Edits to a minibinder against a CGNR zinc finger protein

The target was a CGNR zinc finger domain-containing protein from Actinomycetes, and the starting binder was a helical miniprotein of 69 residues.

Target sequence: MAGGDVGHVGECDLEAFRGLRRALRDLAGVVTEDTRDVSGDRDLARAVAEVNAAVRQTAAWPQLEVVGGELVRRTASAAPGVVRVLAAIAAEGVELFGGERRSLLRACYAPGCVLYFVKDHPRREWCSPGCGNRVRAARHYRRVTSREHG

Starting binder: MKDLIDEIAELVGPDNEESREFRRNFVLFLLQGGSPKNKEIIKELKEFAKKNGPSPDVIEFFQIIAEDD

Structure prediction before any mutation:
């Protein structure tokens, strides 16, 4: 069994999730016009194709069941659980990147950060408070070192 | 682990507001996670899990997906 094992998750399953994550991050990089050096190569067409392919891999249909003498609507699918999860997440990615919330997406420019976040508050500038603290600490350090030379 | 995947499928699959919110947070986690040093994101995900009920194993799964950065 390969290293990086998590509760017996298959390596093929992990790679599928990592592939979807990579595609979503590529979309984020394009949409935010990300200029950080830590960003990898971005292939918009491939990322779009990967997201769309994940959405298409499952079909679901309404199903009628009798539970306790009552008719109940269920949603059925023949796809394996991994495929269903990937499809659901990819579909939500389509809603993000194809919708109005796309304009709120930002790259986090704190030193060393590689993350993206949704600016859900006008004053949010960083993906997390920790990144904000690092930026403030770096600014203070530069002021202190500048005074030491003067 | 198939039990874990089935648990995740039950969280993301239903057509209701709780599952939609979980799917949104999952997407955001994939965009925000990815650094082992990003403990604040993990803390936020754990708080979300306490509110919405995913097991600690689901949280660990998210962390491992995000490690390749």
């Amino acid at each position: 069994m390969a290293g990086g094992d998590v509760g017996h998750v298959g390596e093929c399953d992990l790679e599928a999730f990592r592939g979807l994550r990579r595609a979503l991050r590529d979309l984020a990089g394009v949409v935010t016009e990300d200029t950080r050096d830590v960003s990898g190569d971005r292939d918009l067409a491939r990322a779009v194709a990967e997201v769309n392919a994940a959405v298409r891999q499952t079909a679901a249909w309404p199903q009628l069941e009798v539970v306790g003498g009552e008719l109940v609507r269920r949603t059925a699918s023949a796809a394996p659980g991994v495929v269903r999860v990937l499809a659901a997440i990819a579909a939500e990615g389509v809603e993000l990147f194809g919708g109005e919330r796309r304009s709120l997406l930002r790259a986090c420019y704190a030193p060393g950060c590689v993350l993206y976040f949704v600016k859900d508050h006008p004053r949010r500038e960083w993906c997390s408070p920790g990144c904000g603290n690092r930026v403030r600490a770096a600014r203070h350090y530069r002021r202190v070192t500048s005074r030491e030379h003067g | 682990m198939k039990d874990l995947i089935d648990e995740i499928a039950e969280l993301v699959g239903p057509d209701n507001e709780e599952s939609r919110e979980f799917r949104r947070n999952f997407v955001l986690f994939l965009l925000q996670g990815g650094s082992p040093k990003n403990k604040e994101i993990i803390k936020e995900l754990k708080e979300f899990a306490k509110k919405n009920g995913p097991s600690p194993d689901v949280i660990e799964f998210f962390q491992i997906i995000a490690e390749d950065d």

The site lay mainly along two target helices. Leu14, Phe17, Leu24, Val82, Val85 and Ile89 formed a hydrophobic surface, bordered by Arg18, Arg21, Arg25 and Glu92 and by a strand carrying Tyr116. All structures and binding effects described here were computed, not measured.

Each mutant was made from the best design so far, called the parent, and compared with it. Edited residues always belong to the binder, and the partners they contact belong to the target.

1. The first mutant combined M1L, I8E and A9L. Ile8 had rested on the target's Val85, while Met1 and Ala9 only grazed the surface. It scored far below the parent and could not be placed reliably. A carboxylate against valine was a plausible cause, although the larger residue at 9 may also have interfered.

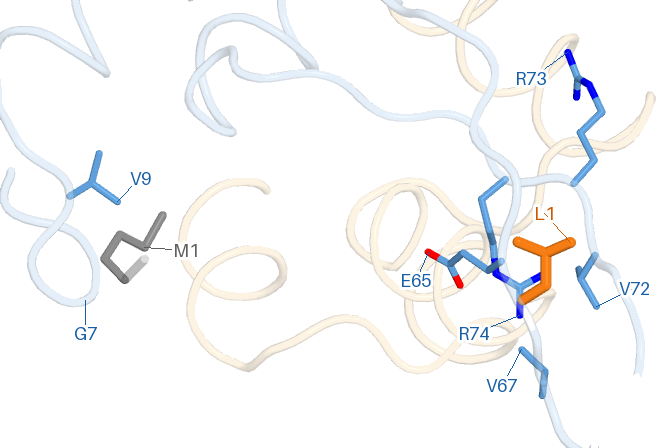
M1L laid onto the parent's pose near target Gly7, Val9 and Arg73, with the old side chain gray, the new one orange and target residues blue. Throughout, dashed lines are the polar contacts of just the one model drawn; some don't hold up in repeat predictions, and the text doesn't count them.

2. R20K, V27L and G33P came next. Val27 had contacted Ile89 and Glu92, whereas Arg20 and Gly33 made only glancing contact. This mutant outperformed the parent in silico by a wide margin and replaced it. In a shifted pose, Leu27 reached Leu24, Glu92, Gly93 and Leu96, Pro33 met Val114 and Leu115, and Lys20 had no lasting partner. The longer leucine probably filled the hydrophobic patch better, and proline may have stiffened its loop, but neither was tested alone.

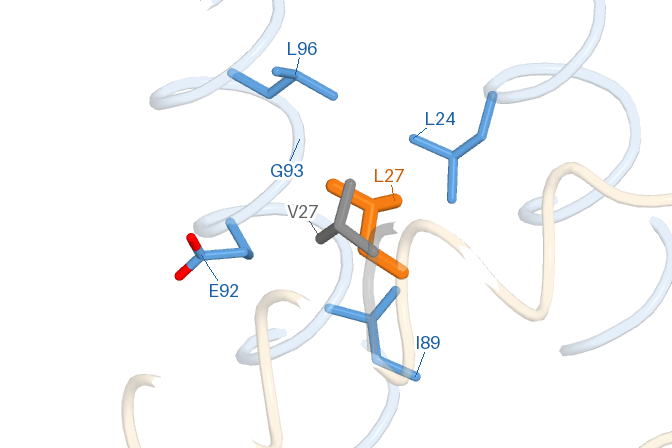
V27L with target Leu24, Ile89, Glu92, Gly93 and Leu96.

3. L4T, G13S and D68E changed residues that had no persistent contact in the new parent. The mutant scored below it. Ser13 hydrogen-bonded to Thr75 and Arg84, and Glu68 formed a salt bridge with Arg21, but the pose moved and the binder's Ile64, Ile65 and Glu67 lost their bonds to Arg18. Those losses may have outweighed the gains.

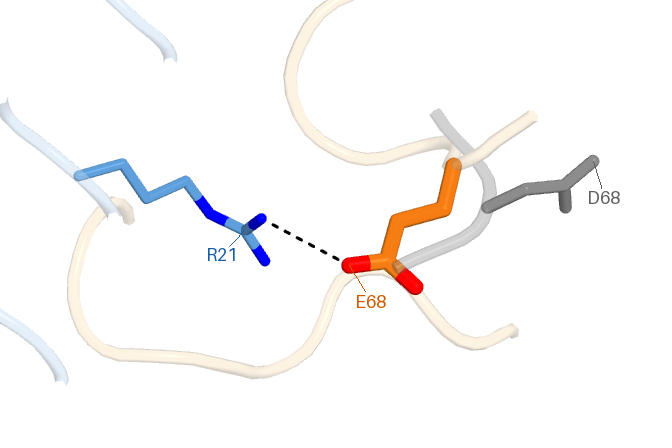
D68E with target Arg21.

4. M1Y, E44L and I65W were tried together. Met1 had touched Leu14, Glu44 had brushed Leu115 and Ser128, and Ile65 had lain against Phe17 with a backbone hydrogen bond to Arg18. The result scored far below the parent. Tyr1 and Leu44 found no stable partners, while Trp65 contacted Leu14 and Phe17 and bonded to Arg21 through its backbone. The binder shifted and its Ile5 left Phe17, perhaps to make room for the indole.

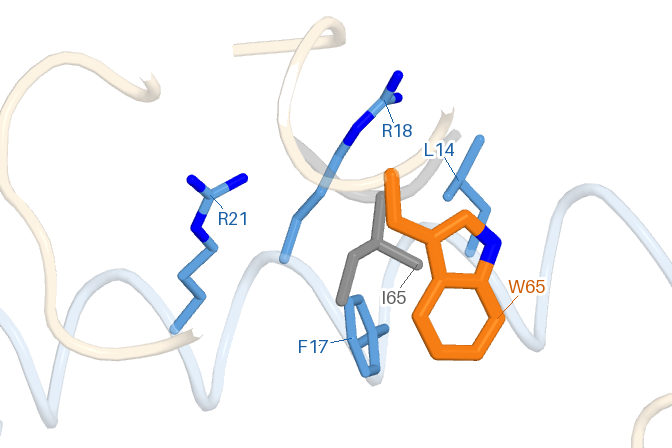
I65W with target Leu14, Phe17, Arg18 and Arg21.

5. In the parent, Glu40 formed a salt bridge with Arg134, Glu44 lay at the edge of the site and Phe61 sat against Phe17. With E40L, E44F and F61E, the design underperformed badly in silico, and its position became uncertain. Losing the salt bridge and replacing an aromatic contact with a charge could both have contributed.

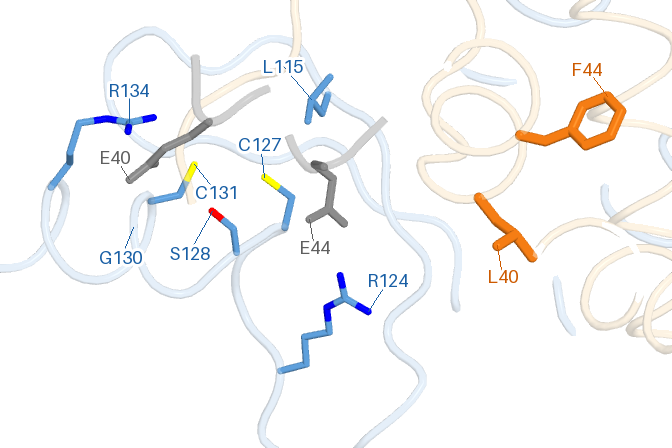
E44F and E40L laid onto the parent's pose near target Leu115, Ser128 and Arg134.

6. This mutant carried A9I, L27Q and Q32A. Ala9 had sat against Gly81, Leu27 in the patch between Leu24 and Leu96, and Gln32 beside Leu115, hydrogen-bonded to the Tyr116 backbone. It scored far below the parent, with no dependable binding mode. Glutamine probably suited the hydrophobic patch poorly, and alanine could not supply the side-chain hydrogen bond.

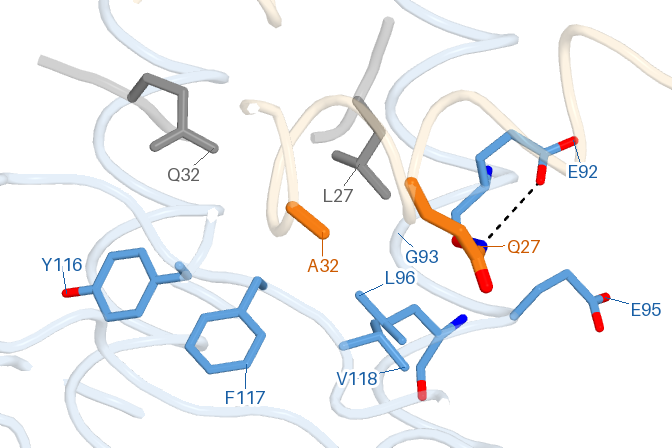
L27Q and Q32A with target Glu92, Gly93, Leu96 and Tyr116.

7. I5A, Q32M and I64L altered Ile5, which had contacted Phe17, Gly81 and Val82; Gln32, the partner of Tyr116; and Ile64, which had touched Leu14. In silico the mutant underperformed heavily, and no trustworthy pose emerged. Alanine likely left a gap at 5, while methionine lacked the amide needed to bond to the target backbone.

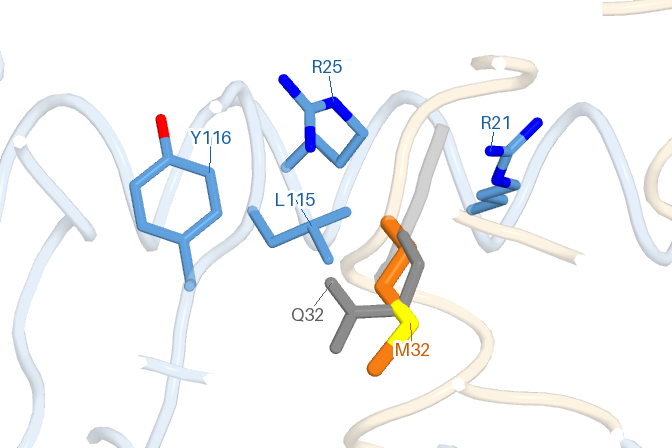
Q32M with target Arg21, Arg25, Leu115 and Tyr116.

8. I5E, R24F and L27T involved the hydrophobic contacts of Ile5 and Leu27, along with Arg24, which had paired with Glu92 while lying near Arg101. The mutant scored far below the parent and could not be docked with confidence. It had put polar groups at nonpolar contacts and removed a salt bridge, any of which might have been costly.

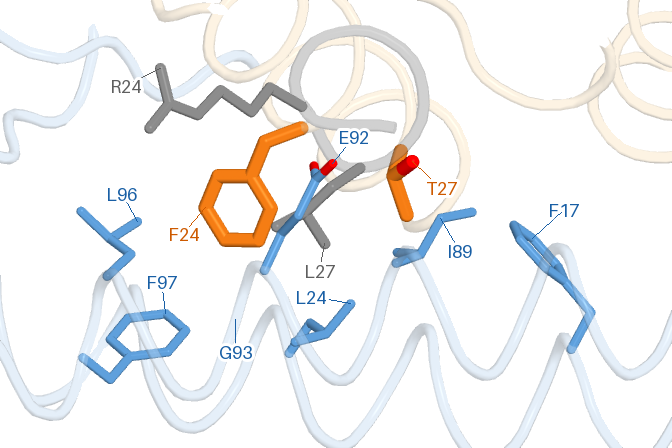
L27T and R24F with target Leu24, Ile89, Glu92 and Leu96.

9. V12A, L30A and I65L followed. Val12 had contacted Val85 and Ala88, Leu30 had contacted Arg21 and Ile89, and Ile65 had contacted Phe17. This combination underperformed sharply in silico, leaving the pose unresolved. The alanines presumably removed too much nonpolar surface from the middle of the interface.

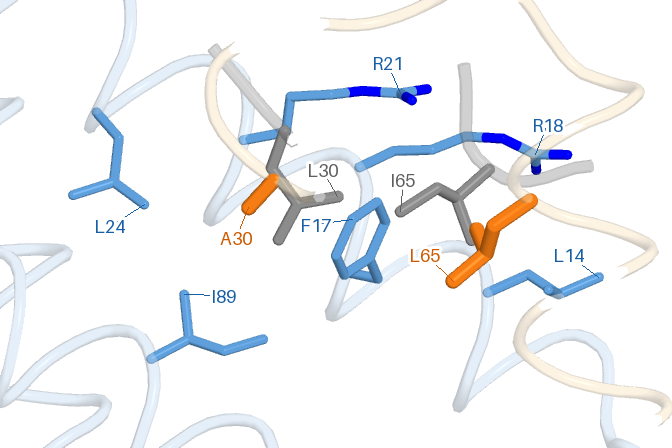
I65L and L30A with target Phe17, Arg21, Leu24 and Ile89.

10. The next edits were G13S, P14I and Q32N. Gly13 and Pro14 had no regular partners, while Gln32 bonded to Tyr116 and, through its backbone, to Arg21 and Arg25. The mutant scored above the parent and took its place. Ser13 made a backbone-to-backbone hydrogen bond with Thr75, Ile14 skimmed the strand from Val72 to Arg74, and Asn32 kept the Tyr116 bond. The pose shifted, giving the binder's Glu10 salt bridges to Arg74 and Arg84 at the expense of some hydrophobic contacts. Pairing with the strand may have helped, but G13S had also appeared in mutant 3, so it was no guarantee of improvement.

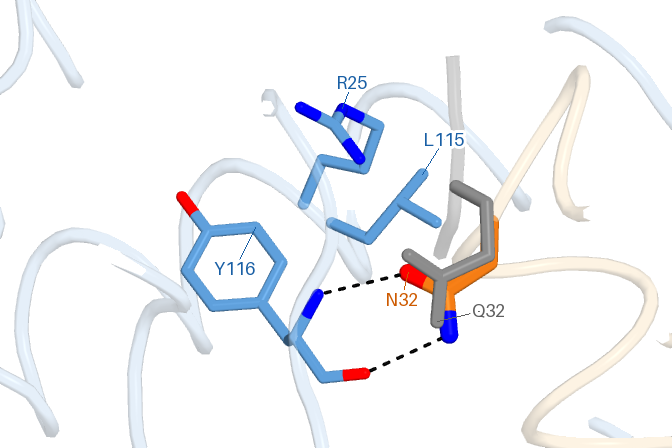
Q32N with target Arg25, Leu115 and Tyr116.

11. L4T, I64F and I65L were made on this new parent, where Leu4 was free of the target, Ile64 touched Leu14, and Ile65 touched Leu14 and Phe17. The mutant scored far below it. Phe64 added contact with Arg18, Leu65 exchanged Leu14 for Arg21, and the binder's Ile5 lost Val9. These modest changes did not readily explain so large a drop.

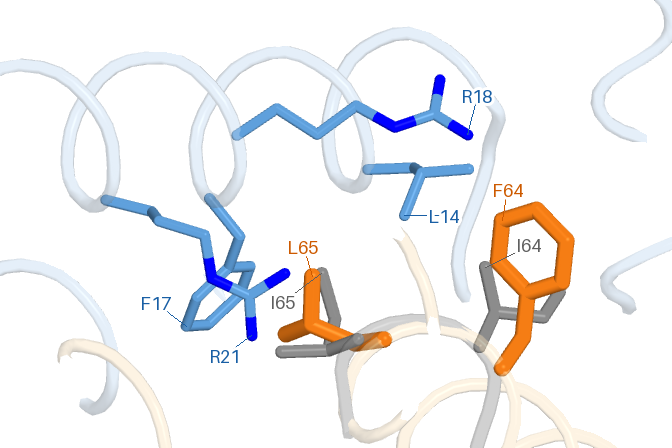
I65L and I64F with target Leu14, Phe17, Arg18 and Arg21.

12. Ile5 had been lying against Val9 and Val82, Glu10 bridging Arg74 and Arg84, and Arg24 pairing with Glu92. The mutant bearing I5H, E10D and R24W underperformed greatly in silico. His5 bonded to Asp13 but left Val9, and the shorter Asp10 reached only Arg84. Trp24 lay against Leu96, Arg101 and Val118, while the binder's Lys20 picked up Glu92. The new contacts apparently did not make up for the old ones.

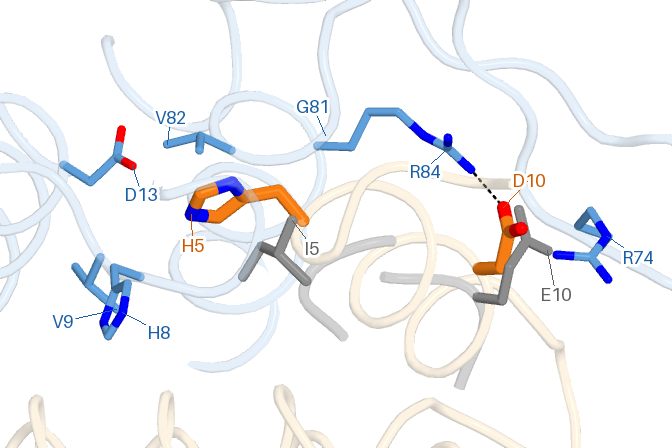
I5H and E10D with target Val9, Asp13, Arg74, Val82 and Arg84.

13. A9F, V58E and D68M replaced Ala9 beside Gly81 and Arg84, Val58 against Val9, and Asp68 in a salt bridge with Arg18. The design scored far below the parent. Phe9 contacted Ser77 and Arg84, and the binder's Glu10 lost its bridge to Arg84. Glu58 set a charge against Val9, and Met68 still touched Arg18 but could not pair with its charge. Crowding and poorer electrostatics may both have mattered.

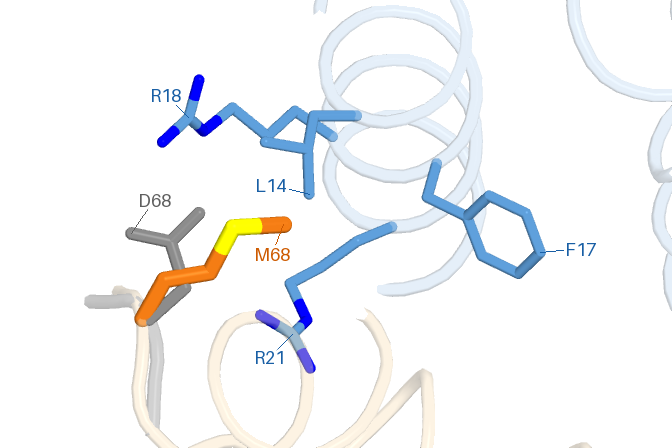
D68M with target Leu14, Phe17, Arg18 and Arg21.

14. I5L, L31I and E67S affected Ile5 at Val9 and Val82, Leu31 at Leu24, Arg25 and Tyr116, and Glu67, which had no consistent partner. The mutant underperformed the parent in silico. Leu5 kept only Val82, and Ile31 kept Leu24 and the backbone bond to Arg25 but lost Tyr116. Glu92 also switched from the binder's Arg24 to its Lys20. Since the hydrophobic edits only exchanged isomers, branching seemed to matter to the fit.

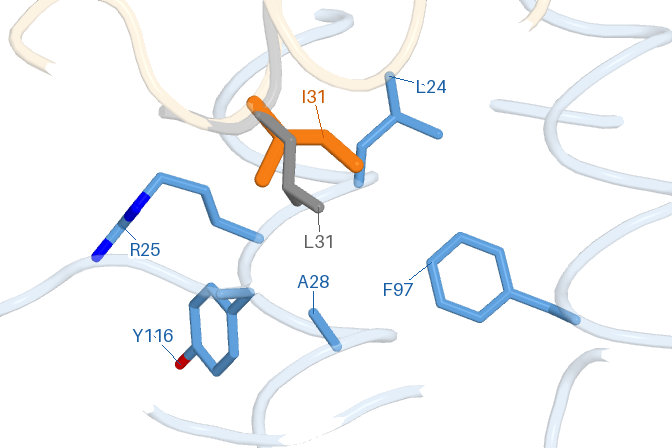
L31I with target Leu24, Arg25 and Tyr116.

15. This mutant joined D15E, F26R and I64G. Asp15 had bound Arg73 through both backbone and side chain, Phe26 had covered Val85 and Ile89, and Ile64 had touched Leu14. It scored far below the parent and had no credible placement. Arginine was probably a poor match for the aliphatic surface, and glycine both removed a contact and may have weakened its helix.

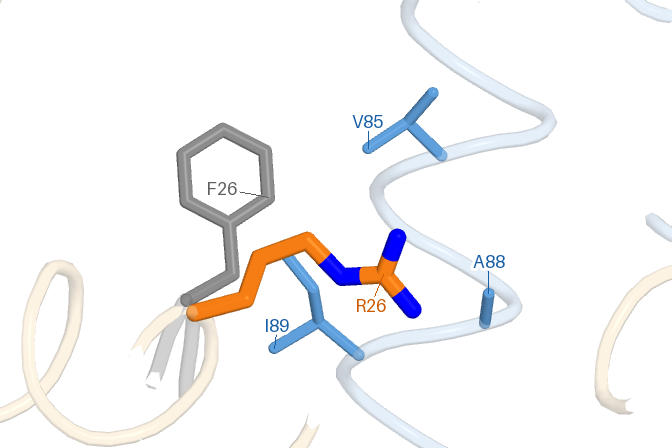
F26R with target Val85, Ala88 and Ile89.

16. D15W, L27N and P33D changed the partner of Arg73, the leucine seated among Leu24, Ile89 and Leu96, and a proline now resting on Arg21. The mutant underperformed severely in silico, and its pose could not be established. As in mutants 6 and 8, a polar residue at 27 was a likely contributor, though the salt bridge to Arg73 was also removed.

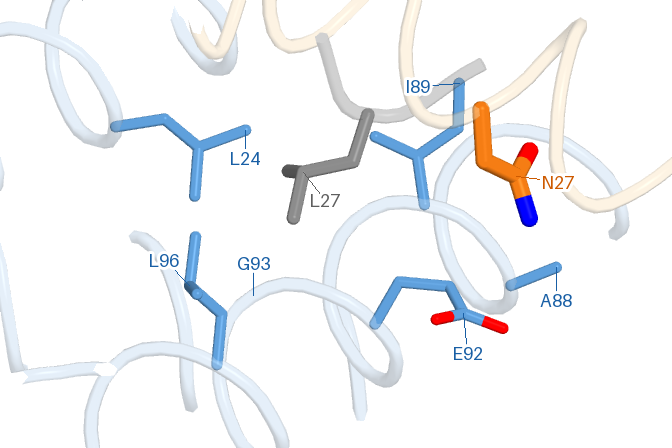
L27N with target Leu24, Ile89, Glu92, Gly93 and Leu96.

17. I5L, I65L and D68E were conservative edits at the contacts with Val9 and Val82, Leu14 and Phe17, and Arg18, respectively. The mutant scored below the parent. Leu65 kept the same partners and Glu68 bridged both Arg18 and Arg21. However, as in mutant 14, both Leu5 and the binder's Val58 lost Val9, and this time its Phe62 also left Phe17. The extra salt bridge apparently did not offset the looser packing.

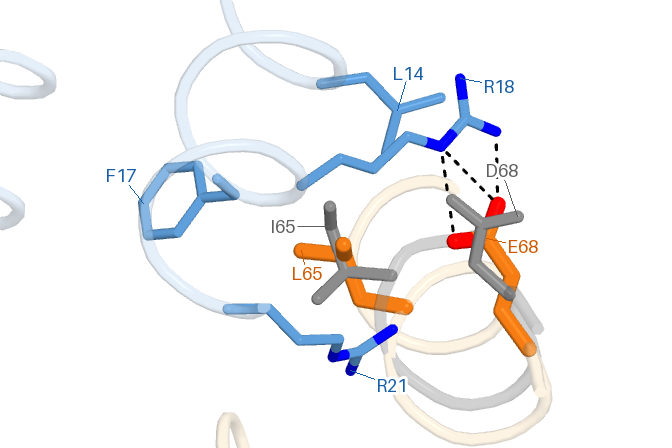
I65L and D68E with target Leu14, Phe17, Arg18 and Arg21.

The best design was mutant 10, carrying G13S, P14I, R20K, V27L, Q32N and G33P. It scored far above the starting binder, with a confidently predicted interface.

Final binder: MKDLIDEIAELVSIDNEESKEFRRNFLLFLLNPGSPKNKEIIKELKEFAKKNGPSPDVIEFFQIIAEDD

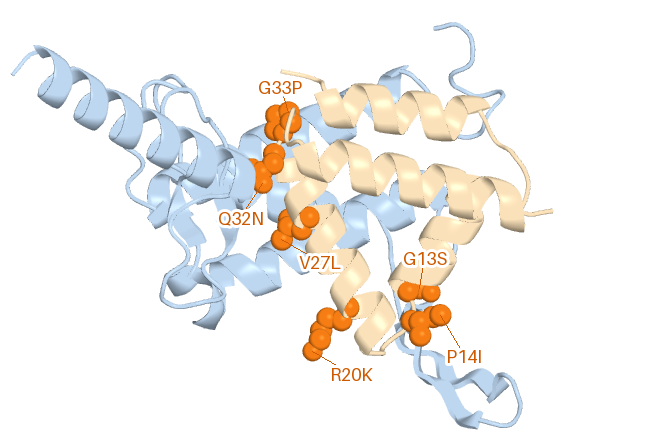
The final complex, with the target pale blue, the binder pale orange and the side chains that differ from the start as orange spheres.

The predictions favored a well-fitted hydrophobic center, although edits always came in groups, so individual preferences remain inferences. Binder Leu27 occupied the patch formed by target Leu24, Ile89, Gly93 and Leu96, supported by binder Phe26, Leu30 and Leu31. Binder Ile5, Ile8 and Val12 followed the target surface from Val82 to Ala88, with a small alanine at 9. Binder Val58, Phe61, Ile64 and Ile65 covered target Val9, Leu14 and Phe17.

Around that center, the models favored acidic binder residues at 10, 15 and 68 facing target arginines, and arginines at 23 and 24 facing Glu92. They also favored an amide at 32 for the Tyr116 backbone, and backbone pairing of binder residues 13 and 15 with target Thr75 and Arg73. The changes to avoid, by these predictions, were polar or truncated side chains in the hydrophobic center, added bulk at 9, 64 or 65, and isomer swaps at 5 or 31. An added salt bridge at the rim was not enough when contacts elsewhere were lost.